A surface crowded with arginines poses a mixed chemical problem. Each arginine ends in a positive charge that water solvates well, yet its flat guanidinium group and aliphatic stem can also be packed against, and a binder must accommodate both properties. The site considered here, on a lipoprotein from Pseudomonas, spread such residues across strands and loops, among prolines and aliphatic side chains.

The target sequence was: MTQRLHFLPILLSGLLVACASDPAPSPVDAPPTAPKPMLEAQSQASHLPAVSGQLLGVAAGAEVELALLVVDARGRPGRSLGSQQLRGDGDALPFELHFEPTALQAGQRLELRARVSHSGRLVQRLIPRTIASQGNQALGELSLVAAP

The starting design was a 65-residue minibinder: NLLYPDIQAMGLREFLRVFRRLFYREEGRRLTRRQVRLAKELYYEAKNGNPWVTKEDIHRLVRGQ

Predicted starting complex, target first:
């Protein structure tokens, strides 16, 4: 009984042992490959067409959500063919959104839409862009508008 | 945002009151029963299922009805 308590007052020593043996708990526990499943999914999709470009004016730390939507002839947004989440770094933010080529019904179109949130609040959006249903497309630099 | 704070913070009754006012102001006519039905459908789609449906989408869709 008392022997275990003496071992537990080594909590002070246990803290020292943890500090002494691991004063810098592997600073490489930042996972440089943390999105490995994400990277593997993107690699598996690398032969698919992609919509690419750069978003301008995204603040550092802002959360960006991109989606490629099928939109019907009346303009009703439907299912997503792909989506991506990014984080702003304070400058032009590159994106590459892979999507499954799809046969569109008459009057349908693909639209790229984007939303930018900061601290959980929507701050910007992309005016929707029509996207071709097949092939790679580089859109260049895309400006955002304030939201609201 | 035009979509999420307003729709997420509004019940259906408040949304329709605001929407009827804005639609009348922009279009010069009242909503029909069919248009109200569509506006309600799109409100619930935006609130519960499709975060990409905007208030502008709803107005345009209802106008085309």
């Amino acid at each position: 009984m008392t022997q275990r308590l003496h071992f537990l007052p080594i909590l002070l020593s246990g803290l020292l042992v943890a500090c002494a043996s691991d004063p810098a708990p592997s600073p490489v526990d930042a996972p440089p490959t943390a999105p490995k499943p994400m990277l593997e999914a993107q690699s598996q999709a690398s032969h698919l067409p992609a919509v690419s470009g750069q978003l301008l004016g995204v603040a550092a730390g802002a959360e960006v959500e991109l989606a490629l939507l099928v939109v019907d002839a009346r303009g009703r947004p439907g299912r997503s063919l792909g989506s991506q989440q990014l984080r702003g770094d304070g400058d032009a933010l590159p994106f590459e959104l892979h999507f499954e080529p799809t046969a569109l019904q008459a009057g349908q179109r693909l639209e790229l839409r984007a939303r930018v949130s900061h601290s959980g609040r929507l701050v910007q959006r992309l005016i929707p862009r029509t996207i071709a249903s097949q092939g790679n497309q580089a859109l260049g630099e895309l400006s955002l508008v304030a939201a609201p | 945002n035009l979509l999420y704070p307003d729709i997420q913070a509004m019940g259906l009754r408040e949304f329709l009151r605001v929407f009827r006012r804005l639609f009348y102001r922009e279009e010069g006519r009242r909503l029909t029963r069919r248009q109200v039905r569509l506006a309600k459908e799109l409100y619930y789609e935006a609130k519960n299922g499709n975060p990409w449906v905007t208030k502008e989408d709803i107005h345009r869709l209802v106008r085309g009805q």

All structures were computed, and every statement about binding is a prediction drawn from a modeled interface rather than a measurement. Each variant was compared with the parent sequence, meaning the best design up to that point.

The first swap, P51V, replaced a binder loop proline that only grazed the target's Arg115. Predicted affinity fell steeply, and the swap was discarded. The variant could not be placed on the target with confidence. So faint a contact hardly explained the loss, but the proline ring may have held the loop in shape for the neighboring Trp52, which lay against the target's strands.

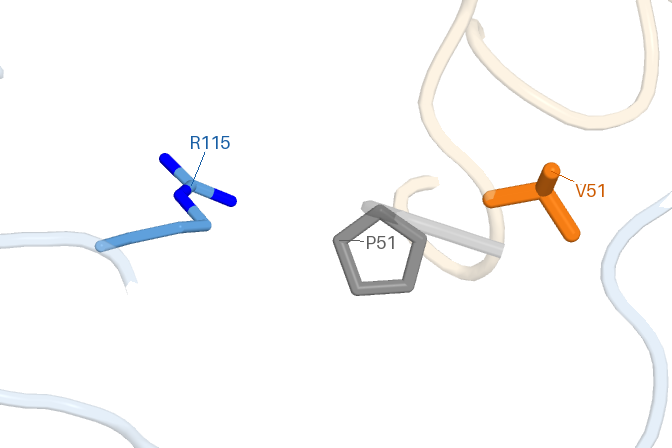
P51V, laid onto the parent's pose near Arg115, with the old side chain in gray, the new one in orange and the target residue in blue. Each close-up shows one of several predicted models, with close polar atoms joined by dashes; the text follows the consensus of the predictions, so the two can differ.

L38V+E41P altered the binder's second helix, where Leu38 brushed the target's Arg76 and Glu41 formed a salt bridge with it. Predicted affinity was essentially unchanged, and the parent sequence was retained. Neither new residue held a steady contact. The binder's Leu42 also left Arg76 and its Asn50 lost a hydrogen bond to the backbone of target Pro77, while its Asp6 settled against target Leu122. The lost interactions were apparently either modest in value or offset by that gain.

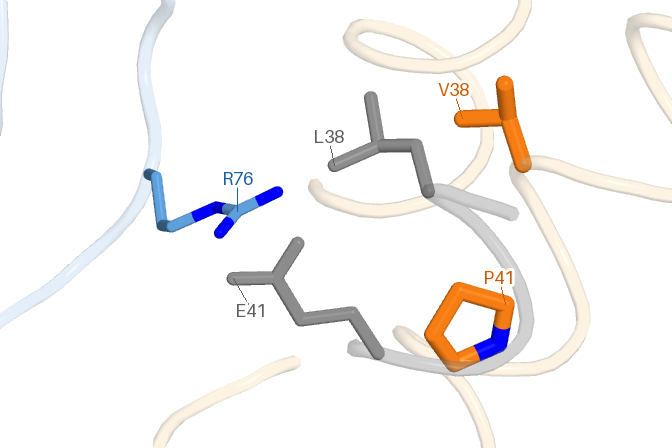
L38V+E41P beside the target's Arg76.

In the third helix, L61H changed a leucine that rested on the target loop of Arg74, Gly75 and Arg76. The swap lowered predicted affinity and was dropped. Histidine kept only the contact with Arg74, and the binder's Glu41 lost its bridge to Arg76. A branched hydrocarbon probably covered this loop better than a flat, polar ring could.

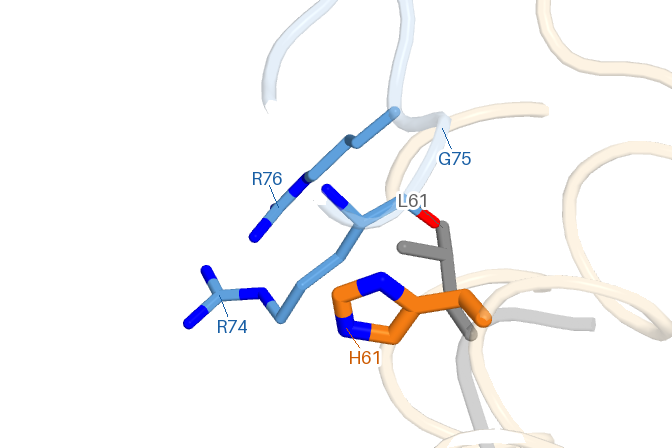
L61H with target residues Arg74, Gly75 and Arg76.

T54E+E56H replaced the binder's Thr54, a loop residue in slight contact with target Arg113, and Glu56, which had no lasting partner from its place in the third helix. Predicted affinity rose, and this variant became the parent sequence. Glu54 formed a salt bridge with target Arg115, while His56 lightly touched Arg113 and Arg125. In effect, a carboxylate had moved from an idle position to one within reach of an arginine, a plausible source of the gain, although the swaps were not tested separately.

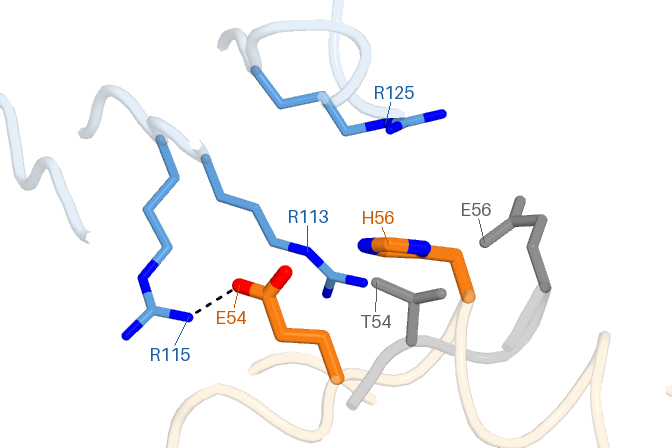
T54E+E56H among the target's Arg113, Arg115 and Arg125.

R60K acted on an arginine of the third helix that donated a hydrogen bond to the backbone of target Gly75 and sat close to the like charge of target Arg113. The result was a rise in predicted affinity, and the swap was carried forward. Lys60 lacked the hydrogen bond and was clear of Arg113, though now near the target's Arg109. Relief of repulsion at Arg113, which the binder's Trp52 and Asp57 also engaged, may have outweighed the lost bond.

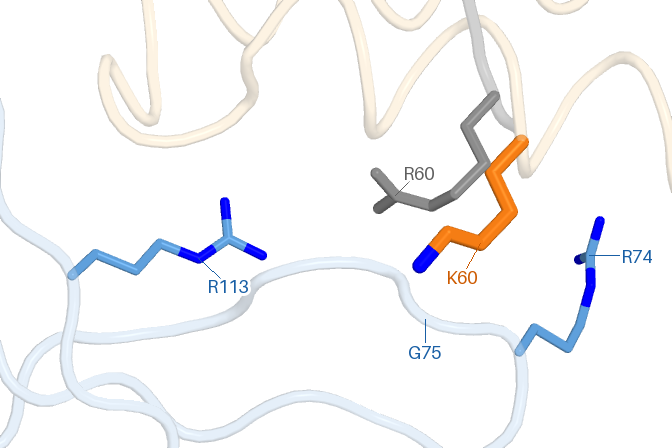
R60K with Arg74, Gly75 and Arg113 of the target.

E41D+E54A changed a pair of binder glutamates: Glu41 was bridged to target Arg76, and Glu54, in the current parent, to Arg113 and Arg115. Predicted affinity fell sharply, and neither swap was kept. No reliable bound arrangement emerged from which to read new contacts. Removal of the carboxylate at position 54 was the likelier cause, since Glu41 had earlier been replaced at little cost, but this variant could not settle the matter.

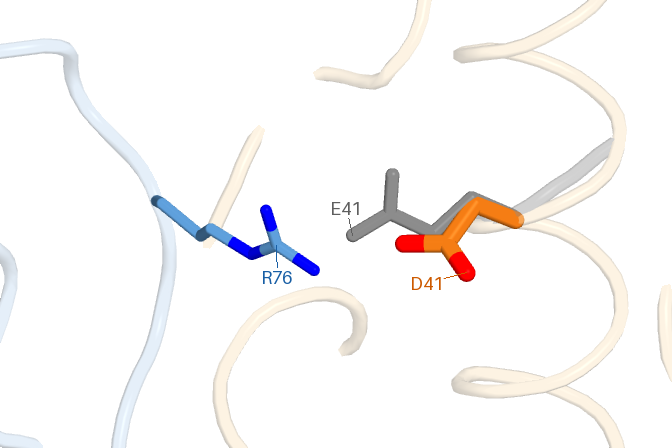
E41D, superimposed on the parent's pose next to target Arg76.

P5S+E45T involved the binder's N-terminal loop, where Pro5 skimmed target Pro148, and its second helix, where Glu45 paired with target Arg76. Predicted affinity fell, leaving the parent sequence in place. Ser5 made only glancing contact with the target's Leu122 and Pro148, and Thr45 had no steady partner, although binder Leu2 gained contact with target Arg121. The missing salt bridge offered one explanation, and greater flexibility in a loop deprived of its proline offered another.

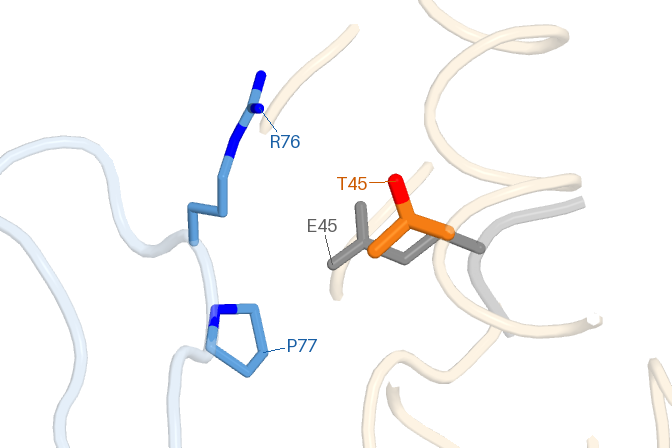
E45T alongside the target's Arg76 and Pro77.

In V53L+K55M, the outgoing loop valine lay against target Pro77, and the outgoing lysine of the third helix against target Pro148. Together the swaps raised predicted affinity, and both entered the parent sequence. Leu53 stayed on Pro77, whereas Met55 made no persistent contact. Farther away, binder Leu2 formed a backbone hydrogen bond with target Arg125 and packed against Ile127 and Pro128. The binder meanwhile gave up the bridge from Glu41 to target Arg76 and the hydrogen bonds from Asn50 and Pro51 to target Gly78 and Arg115, respectively. The benefit may have come from this redistribution of contacts as much as from either new side chain.

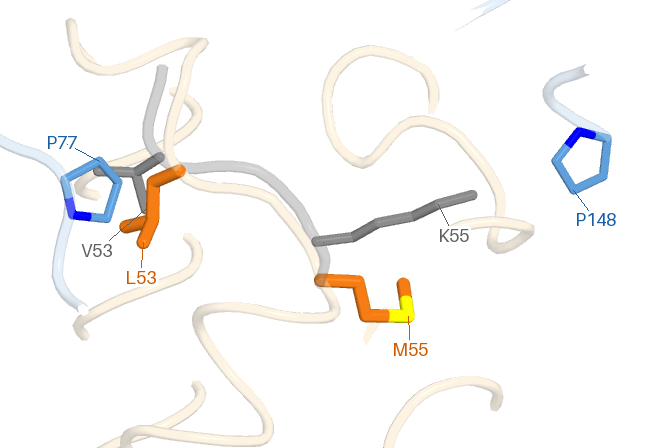
V53L+K55M with the target prolines Pro77 and Pro148.

L3Q+H56W replaced lightly engaged binder residues, Leu3 near the target's Val145, Ala146 and Pro148, and His56 near its Arg113 and Pro128. Predicted affinity rose, and the pair was adopted. Gln3 merely brushed Pro148, but Trp56 packed against target Arg125. An indole offers an arginine a broad, electron-rich face, so this contact was a reasonable explanation, though a contribution from Gln3 could not be excluded.

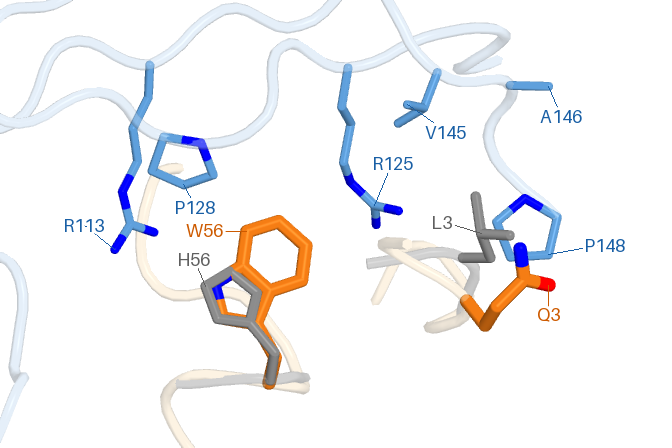
L3Q+H56W with target residues Arg113, Arg125, Pro128, Val145, Ala146 and Pro148.

E54R reversed the charge of binder Glu54, which by now bridged the target's Arg115 and Arg125. A large fall in predicted affinity followed, and the glutamate was retained. Arg54 reached target Pro128 but brought its positive charge close to Arg113, and binder Leu2 came away from target Arg125, Ile127 and Val145. Exchanging attraction for repulsion probably unsettled the adjoining part of the interface as well.

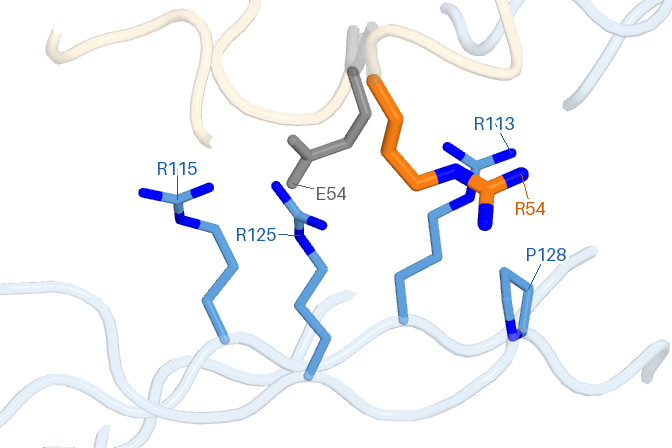
E54R amid the target's Arg113, Arg115, Arg125 and Pro128.

L2H changed the binder leucine that lay across target Arg125, Ile127, Pro128 and Val145. Predicted affinity held about level, and the parent sequence kept its leucine. His2 retained only the contact with Val145. The contacts did not explain this tolerance, which suggested that the packing of Leu2 was worth less than its extent implied.

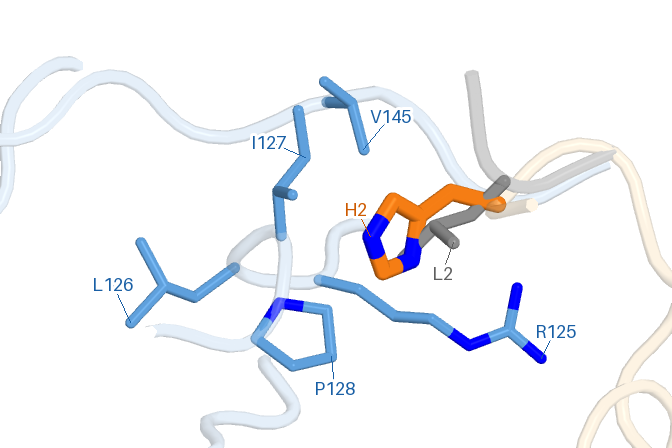
L2H against Arg125, Leu126, Ile127, Pro128 and Val145 of the target.

N1V+E54L combined a swap at the binder's Asn1, which had no stable contact, with another at Glu54, the partner of target Arg115 and Arg125. Predicted affinity fell far below that of the parent, and the variant was set aside. Val1 remained unengaged, while Leu54 packed against target Leu122 and Arg125. The binder shifted, bringing its Tyr4 onto target Pro148 and its Trp52 onto target Pro77, as its Leu2 lost most of its packing. The new nonpolar contacts apparently could not substitute for charge pairing.

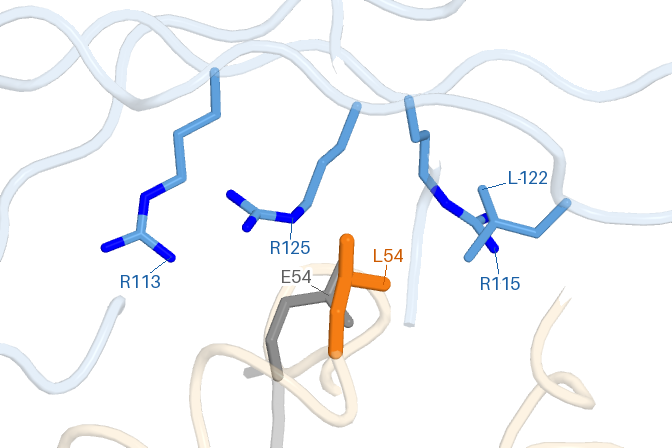
E54L with the target's Arg113, Arg115, Leu122 and Arg125.

D6W+E45D replaced binder Asp6, which formed a salt bridge with target Arg115 and lay against Leu122, and shortened binder Glu45, the partner of target Arg76. This combination lowered predicted affinity greatly and was not kept. Trp6 packed against Arg115 and Leu122, Asp45 preserved the bridge to Arg76, and binder Pro51 regained its backbone hydrogen bond to Arg115. The cost could have lain in the lost charge at position 6, in poorer bridge geometry at position 45, or in both.

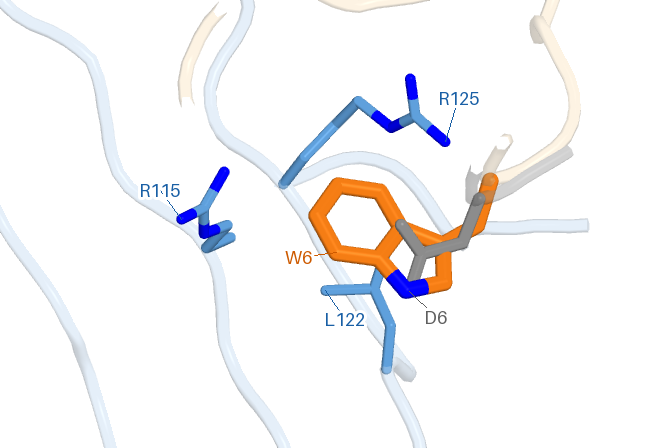
D6W beside target Arg115, Leu122 and Arg125.

D6F+K60D removed the same aspartate from its contacts with Arg115 and Leu122, and reversed the charge of binder Lys60 near target Arg109. Predicted affinity fell, so the parent sequence stood. Phe6 spread over the target's Arg115, Leu122, Arg125 and Ala147, while Asp60 found no steady partner. Binder Pro51 gained a backbone hydrogen bond to Arg115, and binder Trp56 reached target Pro128. Both variants with an aromatic residue at position 6 had thus lost ground, consistent with a preference for a carboxylate there, although each carried a second swap.

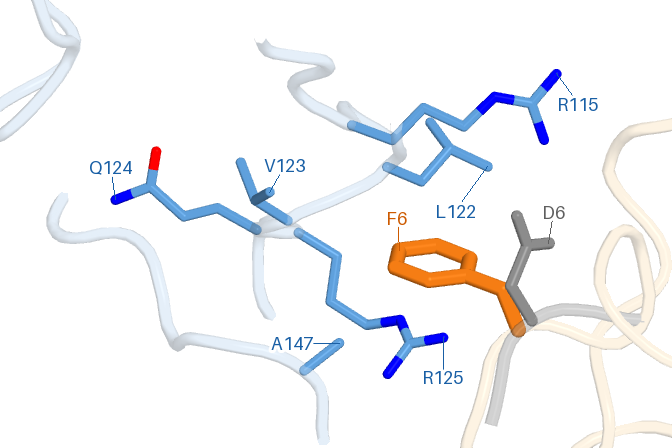
D6F with target residues Arg115, Leu122 through Arg125, and Ala147.

Y4Q+D57G altered binder Tyr4, whose backbone was hydrogen-bonded to target Arg125, and binder Asp57, which rested on target Pro77 and paired with Arg113. There was a steep fall in predicted affinity, and both swaps were discarded. Gln4 maintained the backbone bond, but Gly57 made no lasting contact, and binder Trp52 traded target Leu66 for Pro77. The glycine seemed the more probable cause, since it removed a salt bridge and would tend to loosen the third helix, but its effect was not isolated.

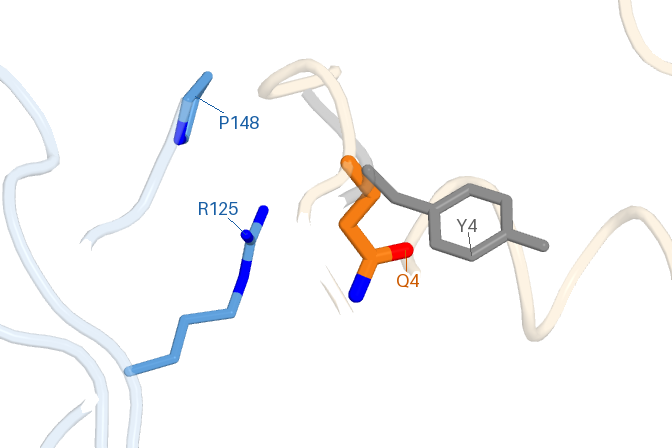
Y4Q near the target's Arg125 and Pro148.

E54Y put an aromatic ring in place of the binder glutamate bridging target Arg115 and Arg125. Predicted affinity fell, and the swap was not adopted. Tyr54 lay against the target's Arg113, Arg115 and Arg125, while binder Leu2 lost contact with Arg125. Packing of the ring against these arginines may have recovered part of what the salt bridges supplied, which would explain a milder loss than in the variants with arginine or leucine here.

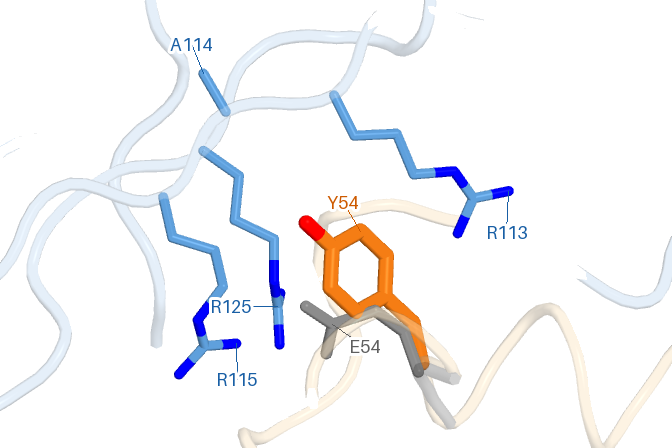
E54Y with Arg113, Ala114, Arg115 and Arg125 of the target.

E54D kept the charge that paired with Arg115 and Arg125 and shortened the side chain by a methylene group. The swap sent predicted affinity sharply down, and Glu54 stayed. Asp54 only grazed target Arg113 and Arg125 and formed no salt bridge. Binder Gln3 gained packing against target Pro148, but binder Leu2 withdrew from Arg125, Ile127 and Val145. Negative charge alone was evidently insufficient, and the position seemed also to require the reach of glutamate.

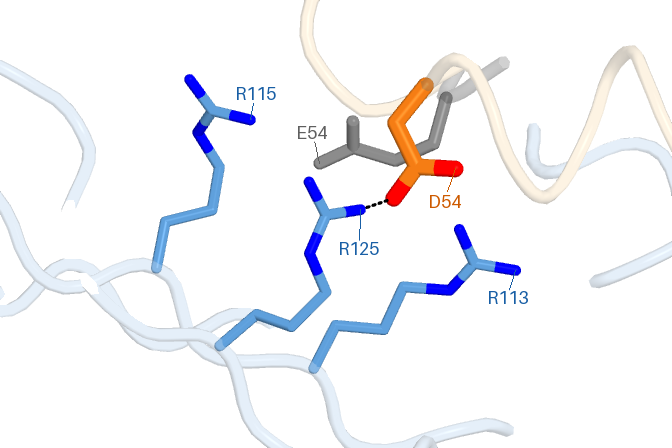
E54D facing the target's Arg113, Arg115 and Arg125.

Y4R+E45D replaced binder Tyr4, with its backbone hydrogen bond to target Arg125, and binder Glu45, with its bridge to target Arg76. Predicted affinity fell by a wide margin, and the parent sequence was kept. Arg4 packed against target Pro148 without the backbone bond, while Asp45 still paired with Arg76. The binder's Leu2 lost most of its packing, and its Trp56 gained contact with target Pro128. An added positive charge may have displaced the N-terminal loop from this basic surface. However, both variants containing E45D had fared very poorly, so the shorter acid might have shared the blame.

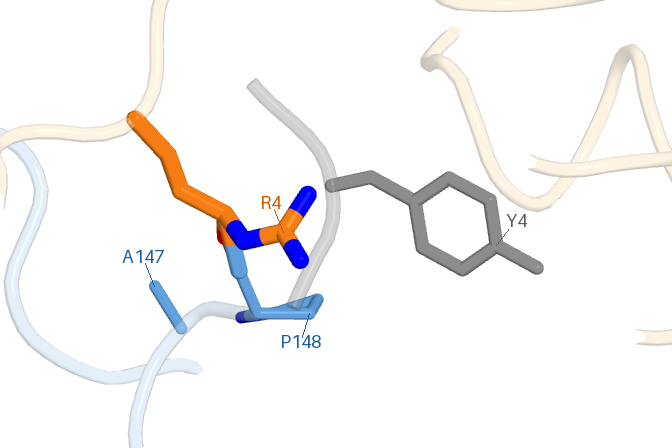
Y4R, with the parent binder laid onto the new pose, beside target Ala147 and Pro148.

The best design overall carried L3Q+V53L+T54E+K55M+E56W+R60K. Its interface was modeled with confidence, and its predicted affinity stood far above that of the starting design.

Its sequence was: NLQYPDIQAMGLREFLRVFRRLFYREEGRRLTRRQVRLAKELYYEAKNGNPWLEMWDIHKLVRGQ

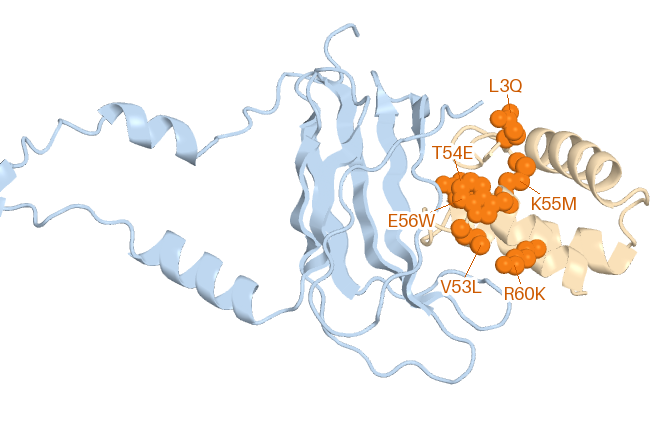
The whole final complex, with the target in pale blue, the binder in pale orange and the side chains that differ from the start as orange spheres.

Taken together, the predictions favored a binder that met the target's arginines with accurately placed carboxylates. The clearest case was binder Glu54, which spanned target Arg115 and Arg125 and for which neither aspartate, tyrosine nor arginine could stand in. Evidence from paired swaps also supported the binder's Asp6, Glu45 and Asp57, opposite the target's Arg115, Arg76 and Arg113, respectively.

Around these charges, the favored design used aromatic and aliphatic packing: binder Trp56 on target Arg125, Leu53 on target Pro77, and Leu61 on target Arg74 and Arg76. Binder Trp52 lay across the target strands from Glu65 to Leu69 and from Arg113 to Ala114 and Arg115, although it was never swapped and its importance could only be inferred. Proline was preferred to valine at binder position 51, and lysine to arginine at position 60, while position 2 tolerated histidine. The changes to avoid, by these predictions, were bringing positive charge close to target Arg113, shortening Glu54, and trading a well-paired acid for a side chain that offered only more contact surface.